# A nanobody against a putative bacterial pterin-4-alpha-carbinolamine dehydratase

The starting design was a nanobody (VHH) modelled against a putative bacterial pterin-4-alpha-carbinolamine dehydratase.

Target sequence: MSPLSFQELESELKQLNGWTIENGKLHRAYQFPSFVEAFGFMSSLALVSEALGHHPEWFNVYNRVTIDLTTHDAGGITSKDIEWARKANQLEQFP

Starting binder: EVQLVESGGGLVQAGGSLRLSCVASGIDVEKYYIAWYRQPPGNERDWVATIGGSRIEYADSVKGRFTVSRDNAKNTLYLQMNSLEPEDTATYYCWDLNNQIWGQGTLVTVSS

Modelled complex:
């Protein structure tokens, strides 16, 4: 799988509210009202990660979750990273 | 506040070289995707090259002639333009993908 070109990334990023590209990775920081909500979000995305066969680099402290997405074997951001980010955004809208 | 300031443009003869600079403030050029675009007179802005993370990409029209680099200590992006052709005449801009912010541009004129 090849990394997305810059033009592909630009197009995809316009449709991914809240996501940026930092240090060559697709990046987002979330802040939730509580630890339970942050953990629940991560738990739901763990299931998404297994279903997609693609897993984030992420970090949680209390109510904050920081996520970085990259496809290491491809040396950059691929459609797998985009799909994961899209699922994360969809999950925010579905309690 | 994010700002990008381009410089280094000027008049150069075909076959010549120029180096453009893009000085950034409010962002870290090492961490962000920054692109060079150009706008030929009377035309739309065209993508030229991008540096982000460890990847550098070029438009086909400039491959082998243009080189992007950055100096993280000066928070500055460079565009080295060699073997310039009259078709390279344009106002050159740098652009920050994350904030969608343009610089003011620097004019490059390549005479035959």
């Amino acid at each position: 799988m090849s990394p997305l070109s810059f033009q592909e990334l630009e197009s995809e990023l316009k449709q991914l509210n809240g996501w940026t590209i930092e240090n060559g990775k697709l990046h987002r920081a979330y802040q939730f009202p509580s630890f339970v909500e942050a953990f629940g979000f991560m738990s739901s995305l763990a299931l998404v990660s297994e279903a997609l066969g693609h897993h984030p680099e992420w970090f949680n402290v209390y109510n904050r979750v920081t996520i970085d997405l990259t496809t290491h074997d491809a040396g950059g951001i691929t459609s797998k990273d985009i799909e994961w980010a899209r699922k994360a955004n969809q999950l925010e809208q579905f309690p | 506040e994010v700002q990008l300031v381009e410089s280094g443009g000027g008049l150069v003869q075909a076959g010549g070289s120029l180096r453009l600079s893009c000085v950034a403030s409010g962002i870290d050029v090492e961490k962000y995707y920054i692109a060079w675009y150009r706008q030929p007179p009377g035309n739309e802005r065209d993508w030229v090259a991008t540096i982000g993370g460890s990847r550098i990409e070029y438009a086909d029209s400039v491959k082998g002639r243009f080189t992007v680099s950055r100096d993280n200590a000066k928070n500055t992006l460079y565009l080295q333009m060699n073997s310039l052709e009259p078709e390279d005449t344009a106002t050159y801009y740098c652009w920050d993908l994350n904030n969608q912010i343009w610089g003011q541009g620097t004019l490059v004129t390549v005479s035959s």

Numbering runs sequentially along each chain and follows no antibody scheme. All structures and binding changes were predicted computationally, and none was confirmed by measurement.

The binder covered a helix and a neighboring strand of the target. Its A35, Y37, W47, T50, W95 and L97 surrounded the target's F6, and Y37 hydrogen-bonded to the target's E10. CDR1 and CDR3 held the target's T20 to N23, while CDR2 reached P3 to F6.

Below, edits always refer to the binder and their contact partners to the target. Each variant was built on the baseline, the best design up to that point.

## 1. G53H, E57V

In CDR2, G53 grazed N23 and G24, while E57 lay against S5 and hydrogen-bonded to the F6 backbone. Predicted recognition of the target was far poorer, and no reliable pose emerged. Valine cannot make that side-chain bond, and histidine may have crowded the target loop.

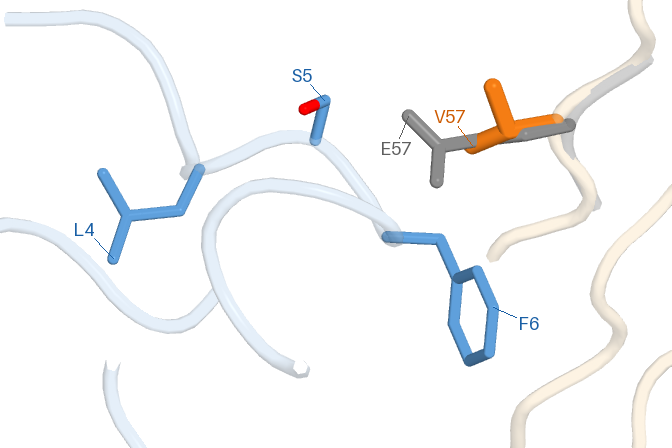
E57V overlaid on the baseline pose near target L4, S5 and F6, with the old side chain gray, the new one orange and target residues blue. In every panel, a dashed line is a polar contact in that particular model; some don't hold up in repeat predictions, and the text doesn't count them.

## 2. Y33F, N98D

Y33 in CDR1 touched L9 and I21. N98 in CDR3 rested on T20 and I21, hydrogen-bonding to the I21 backbone. The pair was a predicted setback, with no dependable placement. Aspartate lacks asparagine's hydrogen-bond donor and could have been repelled by the target's nearby E22.

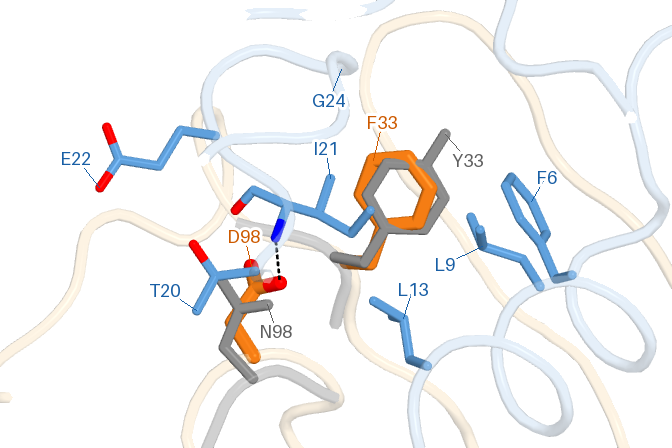
Y33F and N98D with target F6, L9, L13, I21 and E22.

## 3. G53Q, N98R, Q100K

G53 skimmed N23 and G24, N98 bonded to the I21 backbone, and Q100 in CDR3 brushed K14. These edits were predicted to make binding much worse and left the pose uncertain. Arginine was perhaps too long to reproduce asparagine's bond.

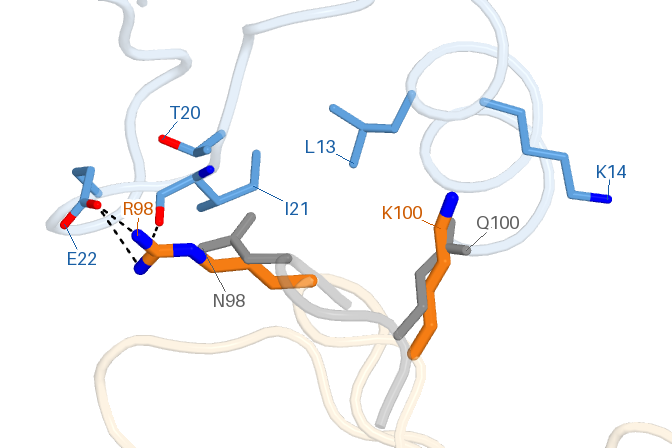
N98R and Q100K near target L13, K14, T20, I21 and E22.

## 4. T50D, L97F

T50 in CDR2 contacted F6, and L97 in CDR3 spanned F6, E10 and L13. The computed result was a large loss relative to the baseline, without a credible pose. Burying a charge against F6 would be costly, and the added ring may not have fitted.

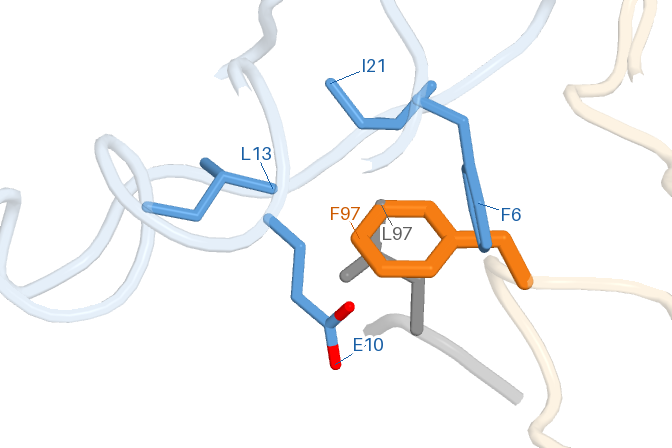
L97F beside target F6, E10, L13 and I21.

## 5. T50W, G53L, E57N

T50 sat against F6, G53 near N23 and G24, and E57 at S5 and the F6 backbone. This variant probably bound far worse, according to a prediction that settled on no pose. Tryptophan plausibly took up the space F6 needed.

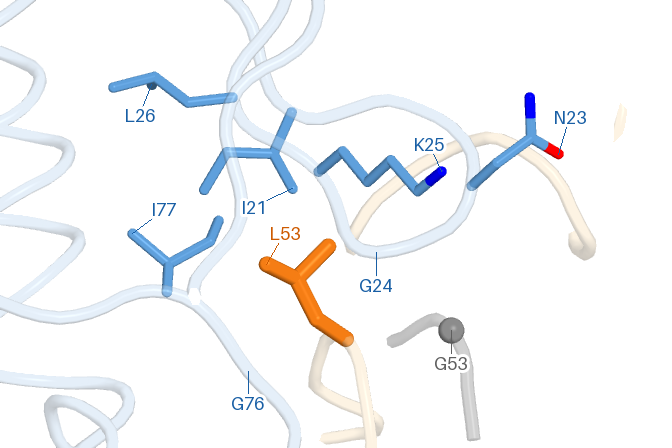
G53L overlaid on the baseline pose near target I21, N23, G24 and K25.

## 6. K31R, Y33A

In CDR1, K31 touched N23 and shared a backbone hydrogen bond with it, while Y33 covered L9 and I21. After these edits, predicted affinity was higher, and the variant became the baseline.

R31 kept the backbone bond and added a salt bridge to E22, and A33 still touched I21. Elsewhere, W95 gained a hydrogen bond to E10, W47 met Q7 and R55 met F6, while A35, Y37 and W47 lost their packing on F6. The salt bridge may have helped, as may the room left by tyrosine.

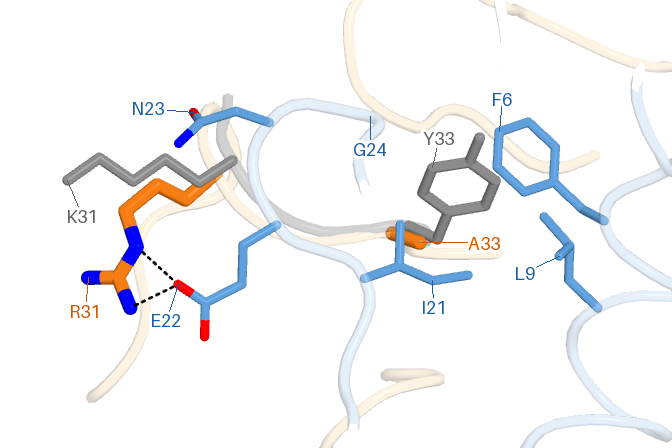
K31R and Y33A with target F6, L9, I21, E22 and N23.

## 7. R31Q, W95H, N98V

R31 paired with E22, W95 in CDR3 bonded to E10, and N98 bonded to the I21 backbone. Modelled recognition was much poorer, with no trustworthy pose. Disturbing these polar anchors together likely cost too much.

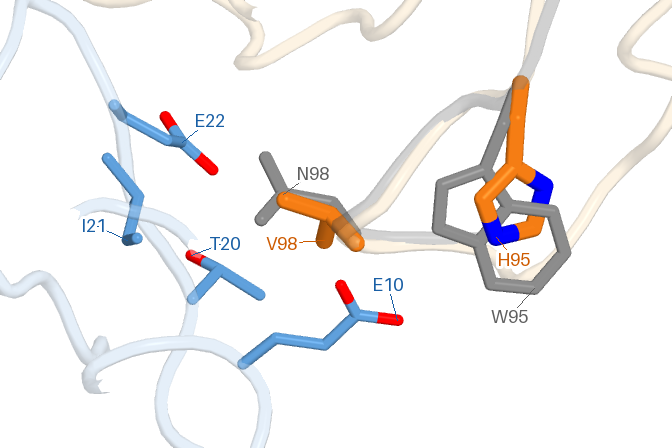
N98V and W95H overlaid on the baseline pose near target E10, T20, I21 and E22.

## 8. R31G, T50R, L97T

R31 held E22 and N23, T50 touched F6, and L97 leaned on E10. The prediction was a major setback, and the binder found no clear position. Glycine could not form the salt bridge, and arginine seemed ill-suited to the nonpolar pocket around F6.

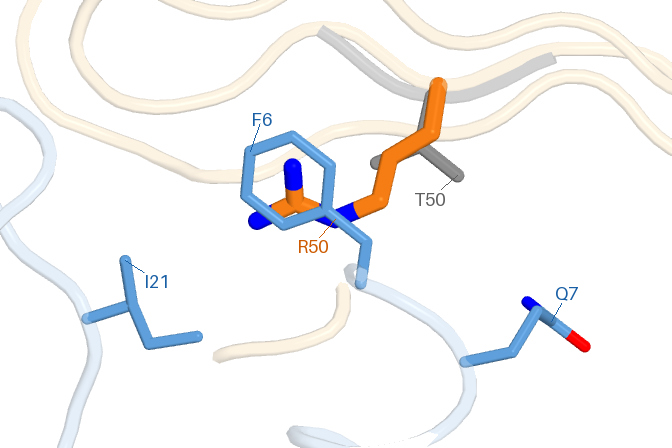
T50R overlaid on the baseline pose near target F6, Q7 and I21.

## 9. G52M, S54K, L97V

In CDR2, G52 only grazed F6 and G24, and S54 had no lasting contact. L97 lay against E10. These edits were predicted to improve binding and were carried forward.

M52 reached F6, L9 and I21, plausibly filling space opened by Y33A. V97 packed against F6, and K54 still had no steady partner. A35 and W47 regained F6 as R55 lost it. A snugger hydrophobic fit was the likely reason, though no edit was tested alone.

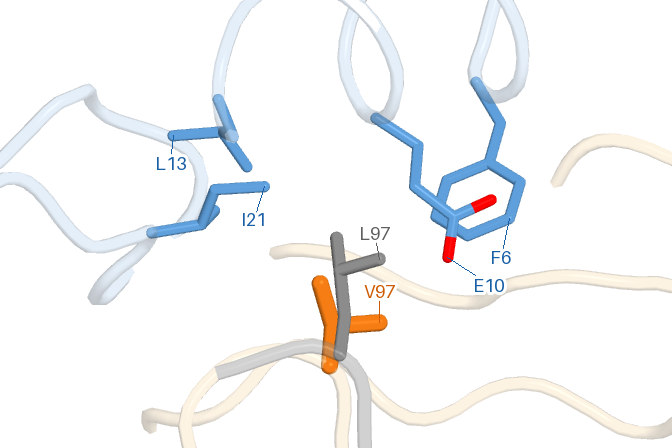
L97V beside target F6, E10, L13 and I21.

## 10. A35E, T50W, G53P

A35 in CDR1 and T50 both lined the F6 pocket, and G53 lay near N23 and G24. Computed binding fell far below the baseline, with no convincing pose. Charge and bulk probably spoiled the pocket, and proline may have distorted CDR2.

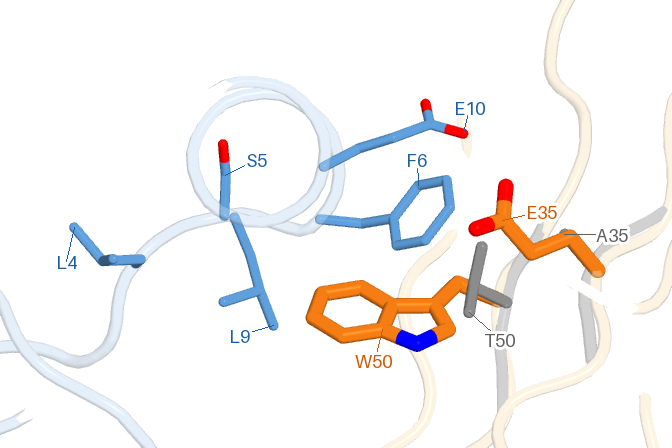
T50W and A35E overlaid on the baseline pose near target F6, L9 and E10.

## 11. A35Y, R55L, E57Y

A35 touched F6, and R55 in CDR2 touched P3. E57 contacted S5 and F6, bonding to the latter's backbone. The variant was expected to bind far worse and could not be placed reliably. The tyrosines may have crowded F6 and broken that bond.

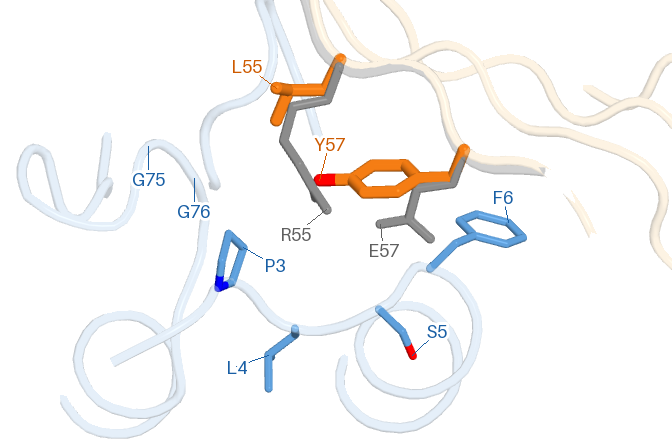
E57Y and R55L overlaid on the baseline pose near target P3, L4, S5 and F6.

## 12. R31K, M52F, Q100R

R31 held E22 and N23, M52 covered F6, L9 and I21, and Q100 had no steady partner. Predicted affinity stayed about the same, and the baseline was retained.

K31 kept N23 but lost the salt bridge, and F52 kept F6 and L9 but lost I21. R100 formed a salt bridge with E10 while approaching the like-charged K14. Gains and losses may have cancelled.

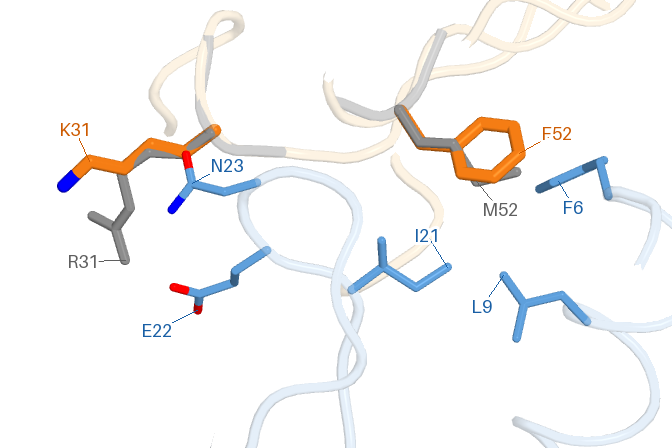
M52F and R31K with target F6, L9, I21, E22 and N23.

## 13. T50Q, M52V, N98L

T50 met F6, M52 spanned F6, L9 and I21, and N98 bonded to the I21 backbone. Recognition was predicted to be far poorer, with the pose unresolved. Leucine could not supply that bond, and valine probably lacked methionine's reach.

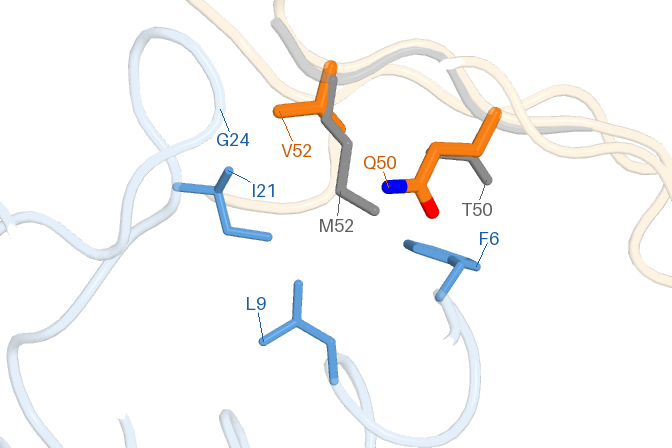
T50Q and M52V overlaid on the baseline pose near target F6, L9, I21 and G24.

## 14. E30N, Y32W, T50V

In CDR1, E30 brushed N23, and Y32 made only glancing contact with I21 and E22. T50 rested on F6. The set was a predicted improvement and became the baseline.

W32 packed against E22, V50 stayed on F6, and N30 remained peripheral. R31 gained packing on N23, while E57 lost S5. Replacing threonine's hydroxyl with a methyl plausibly suited F6, and removing a negative charge may have eased the approach to E22.

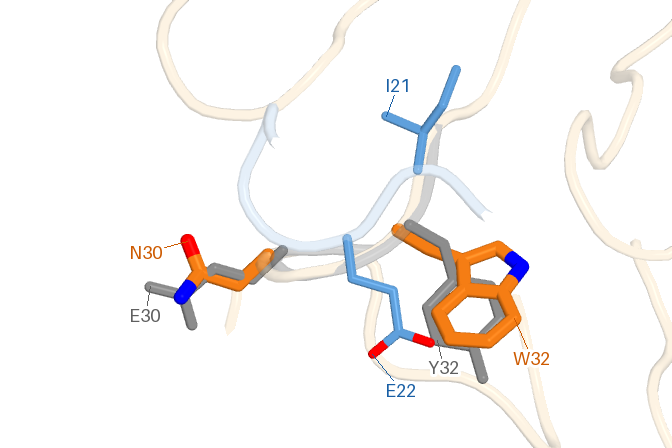
Y32W and E30N near target I21 and E22.

## 15. R31T, G53L

R31 contacted E22 and N23, salt-bridging to the former, and G53 skimmed N23 and G24. The edits made predicted binding much worse.

T31 kept its backbone bond and packing with N23 but lost E22. L53 touched N23, and W47 gained Q7. Since variant 12 had lost the salt bridge without a net penalty, replacing glycine may have contributed as well.

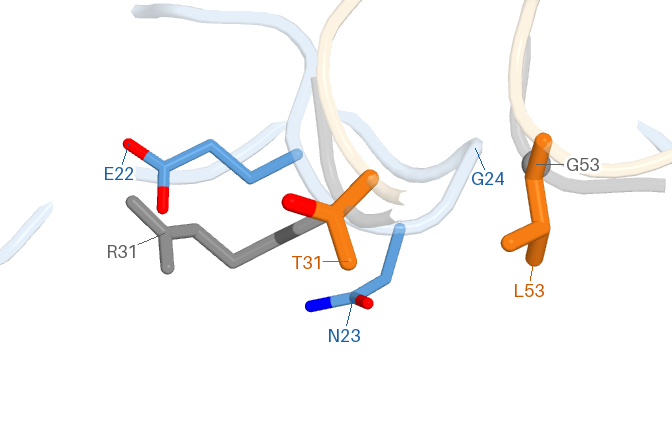
R31T and G53L with target E22, N23 and G24.

## 16. R31Q, R55M, V97I

R31 gripped E22 and N23, R55 touched P3, and V97 touched F6. The computed result was a large loss against the baseline, with no firm pose. Glutamine could not salt-bridge to E22, and isoleucine may have overfilled the space beside F6.

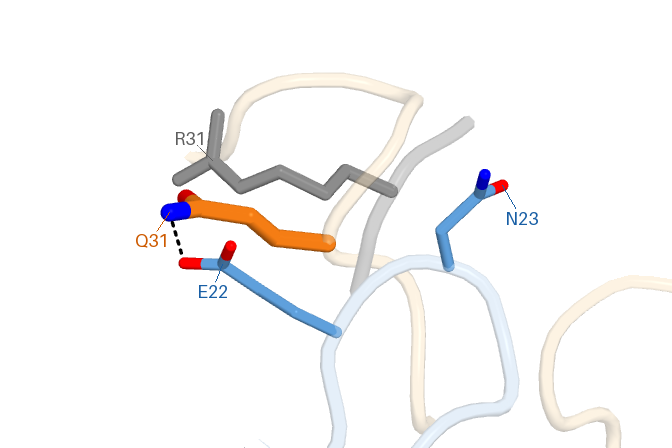
R31Q near target E22 and N23.

## 17. N30L, V50S, E57Y

N30 grazed N23, V50 packed against F6, and E57 bonded to the F6 backbone. By prediction, this variant bound far worse.

Y57 made no lasting contact, and S50 still touched F6 but offered less nonpolar surface. L30 took over the backbone bond to N23 as R31 lost that residue, and W32 left E22. CDR1 appeared to have slipped, which, with the lost F6 bond, could explain the drop.

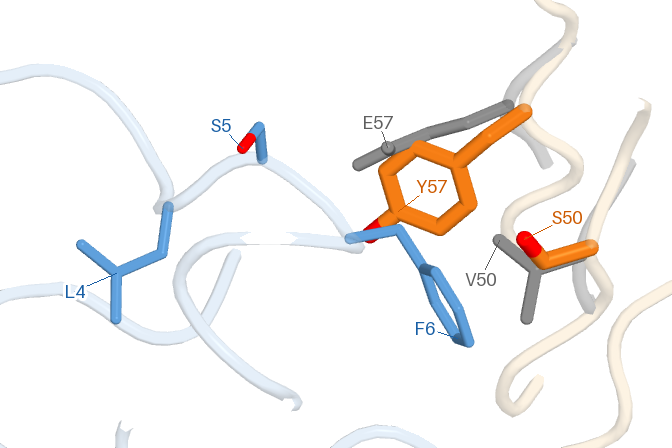
E57Y and V50S near target L4, S5 and F6.

## 18. R31K, V97L

R31 held E22 and N23, and V97 sat against F6. After these reversions, predicted affinity was lower.

K31 kept the E22 salt bridge but lost N23. L97 reached F6, E10 and L13, yet W32 lost E22 and M52 lost I21. The wider helix contact apparently did not make up for a looser hold on the strand.

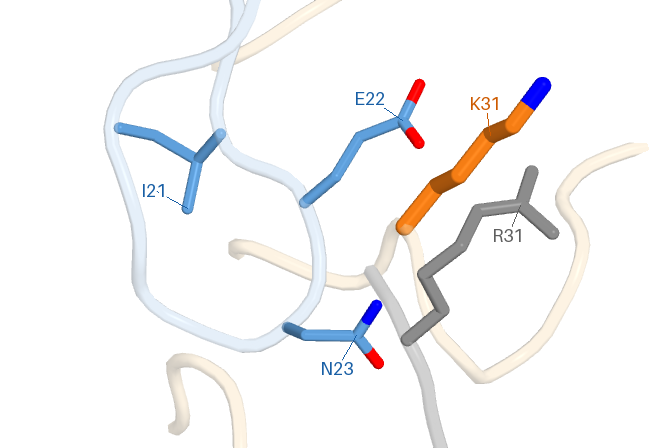
R31K near target I21, E22 and N23.

## The best design

Variant 14 was best overall, with a confidently modelled interface and far better predicted binding than the start. It carried E30N, K31R, Y32W, Y33A, T50V, G52M, S54K and L97V.

Final binder: EVQLVESGGGLVQAGGSLRLSCVASGIDVNRWAIAWYRQPPGNERDWVAVIMGKRIEYADSVKGRFTVSRDNAKNTLYLQMNSLEPEDTATYYCWDVNNQIWGQGTLVTVSS

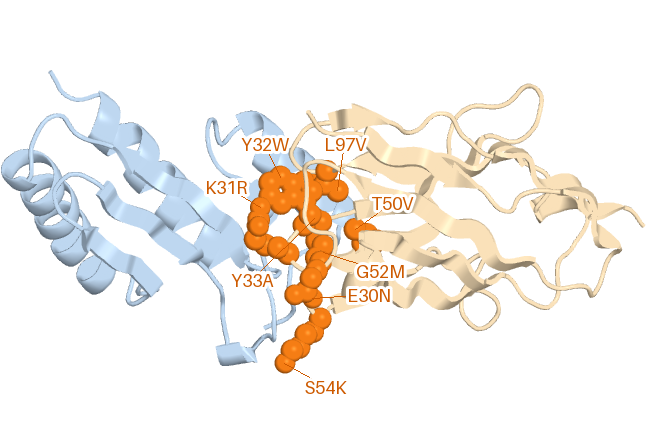
The final complex, with the target pale blue, the binder pale orange and side chains that differ from the start as orange spheres.

## What this target wants

Edits always came in groups, so preferences at single positions are inferences.

The predictions favored a close, nonpolar pocket for the target's F6, built from the binder's small A35, V50 and V97 and aromatic Y37 and W47. Beside it, they favored the binder's small A33 and long, hydrophobic M52 over the target's L9 and I21.

Around that core, they favored specific polar partners. The binder's R31 paired with the target's E22 and bonded to the N23 backbone, with W32 packed alongside. The binder's N98 and E57 hydrogen-bonded to the backbone of target I21 and F6, respectively, and its Y37 and W95 to target E10.

The predictions disfavored charged or bulky side chains at binder positions 35 and 50. Every variant that replaced the binder's G53, R55, E57 or N98 was also predicted to bind worse.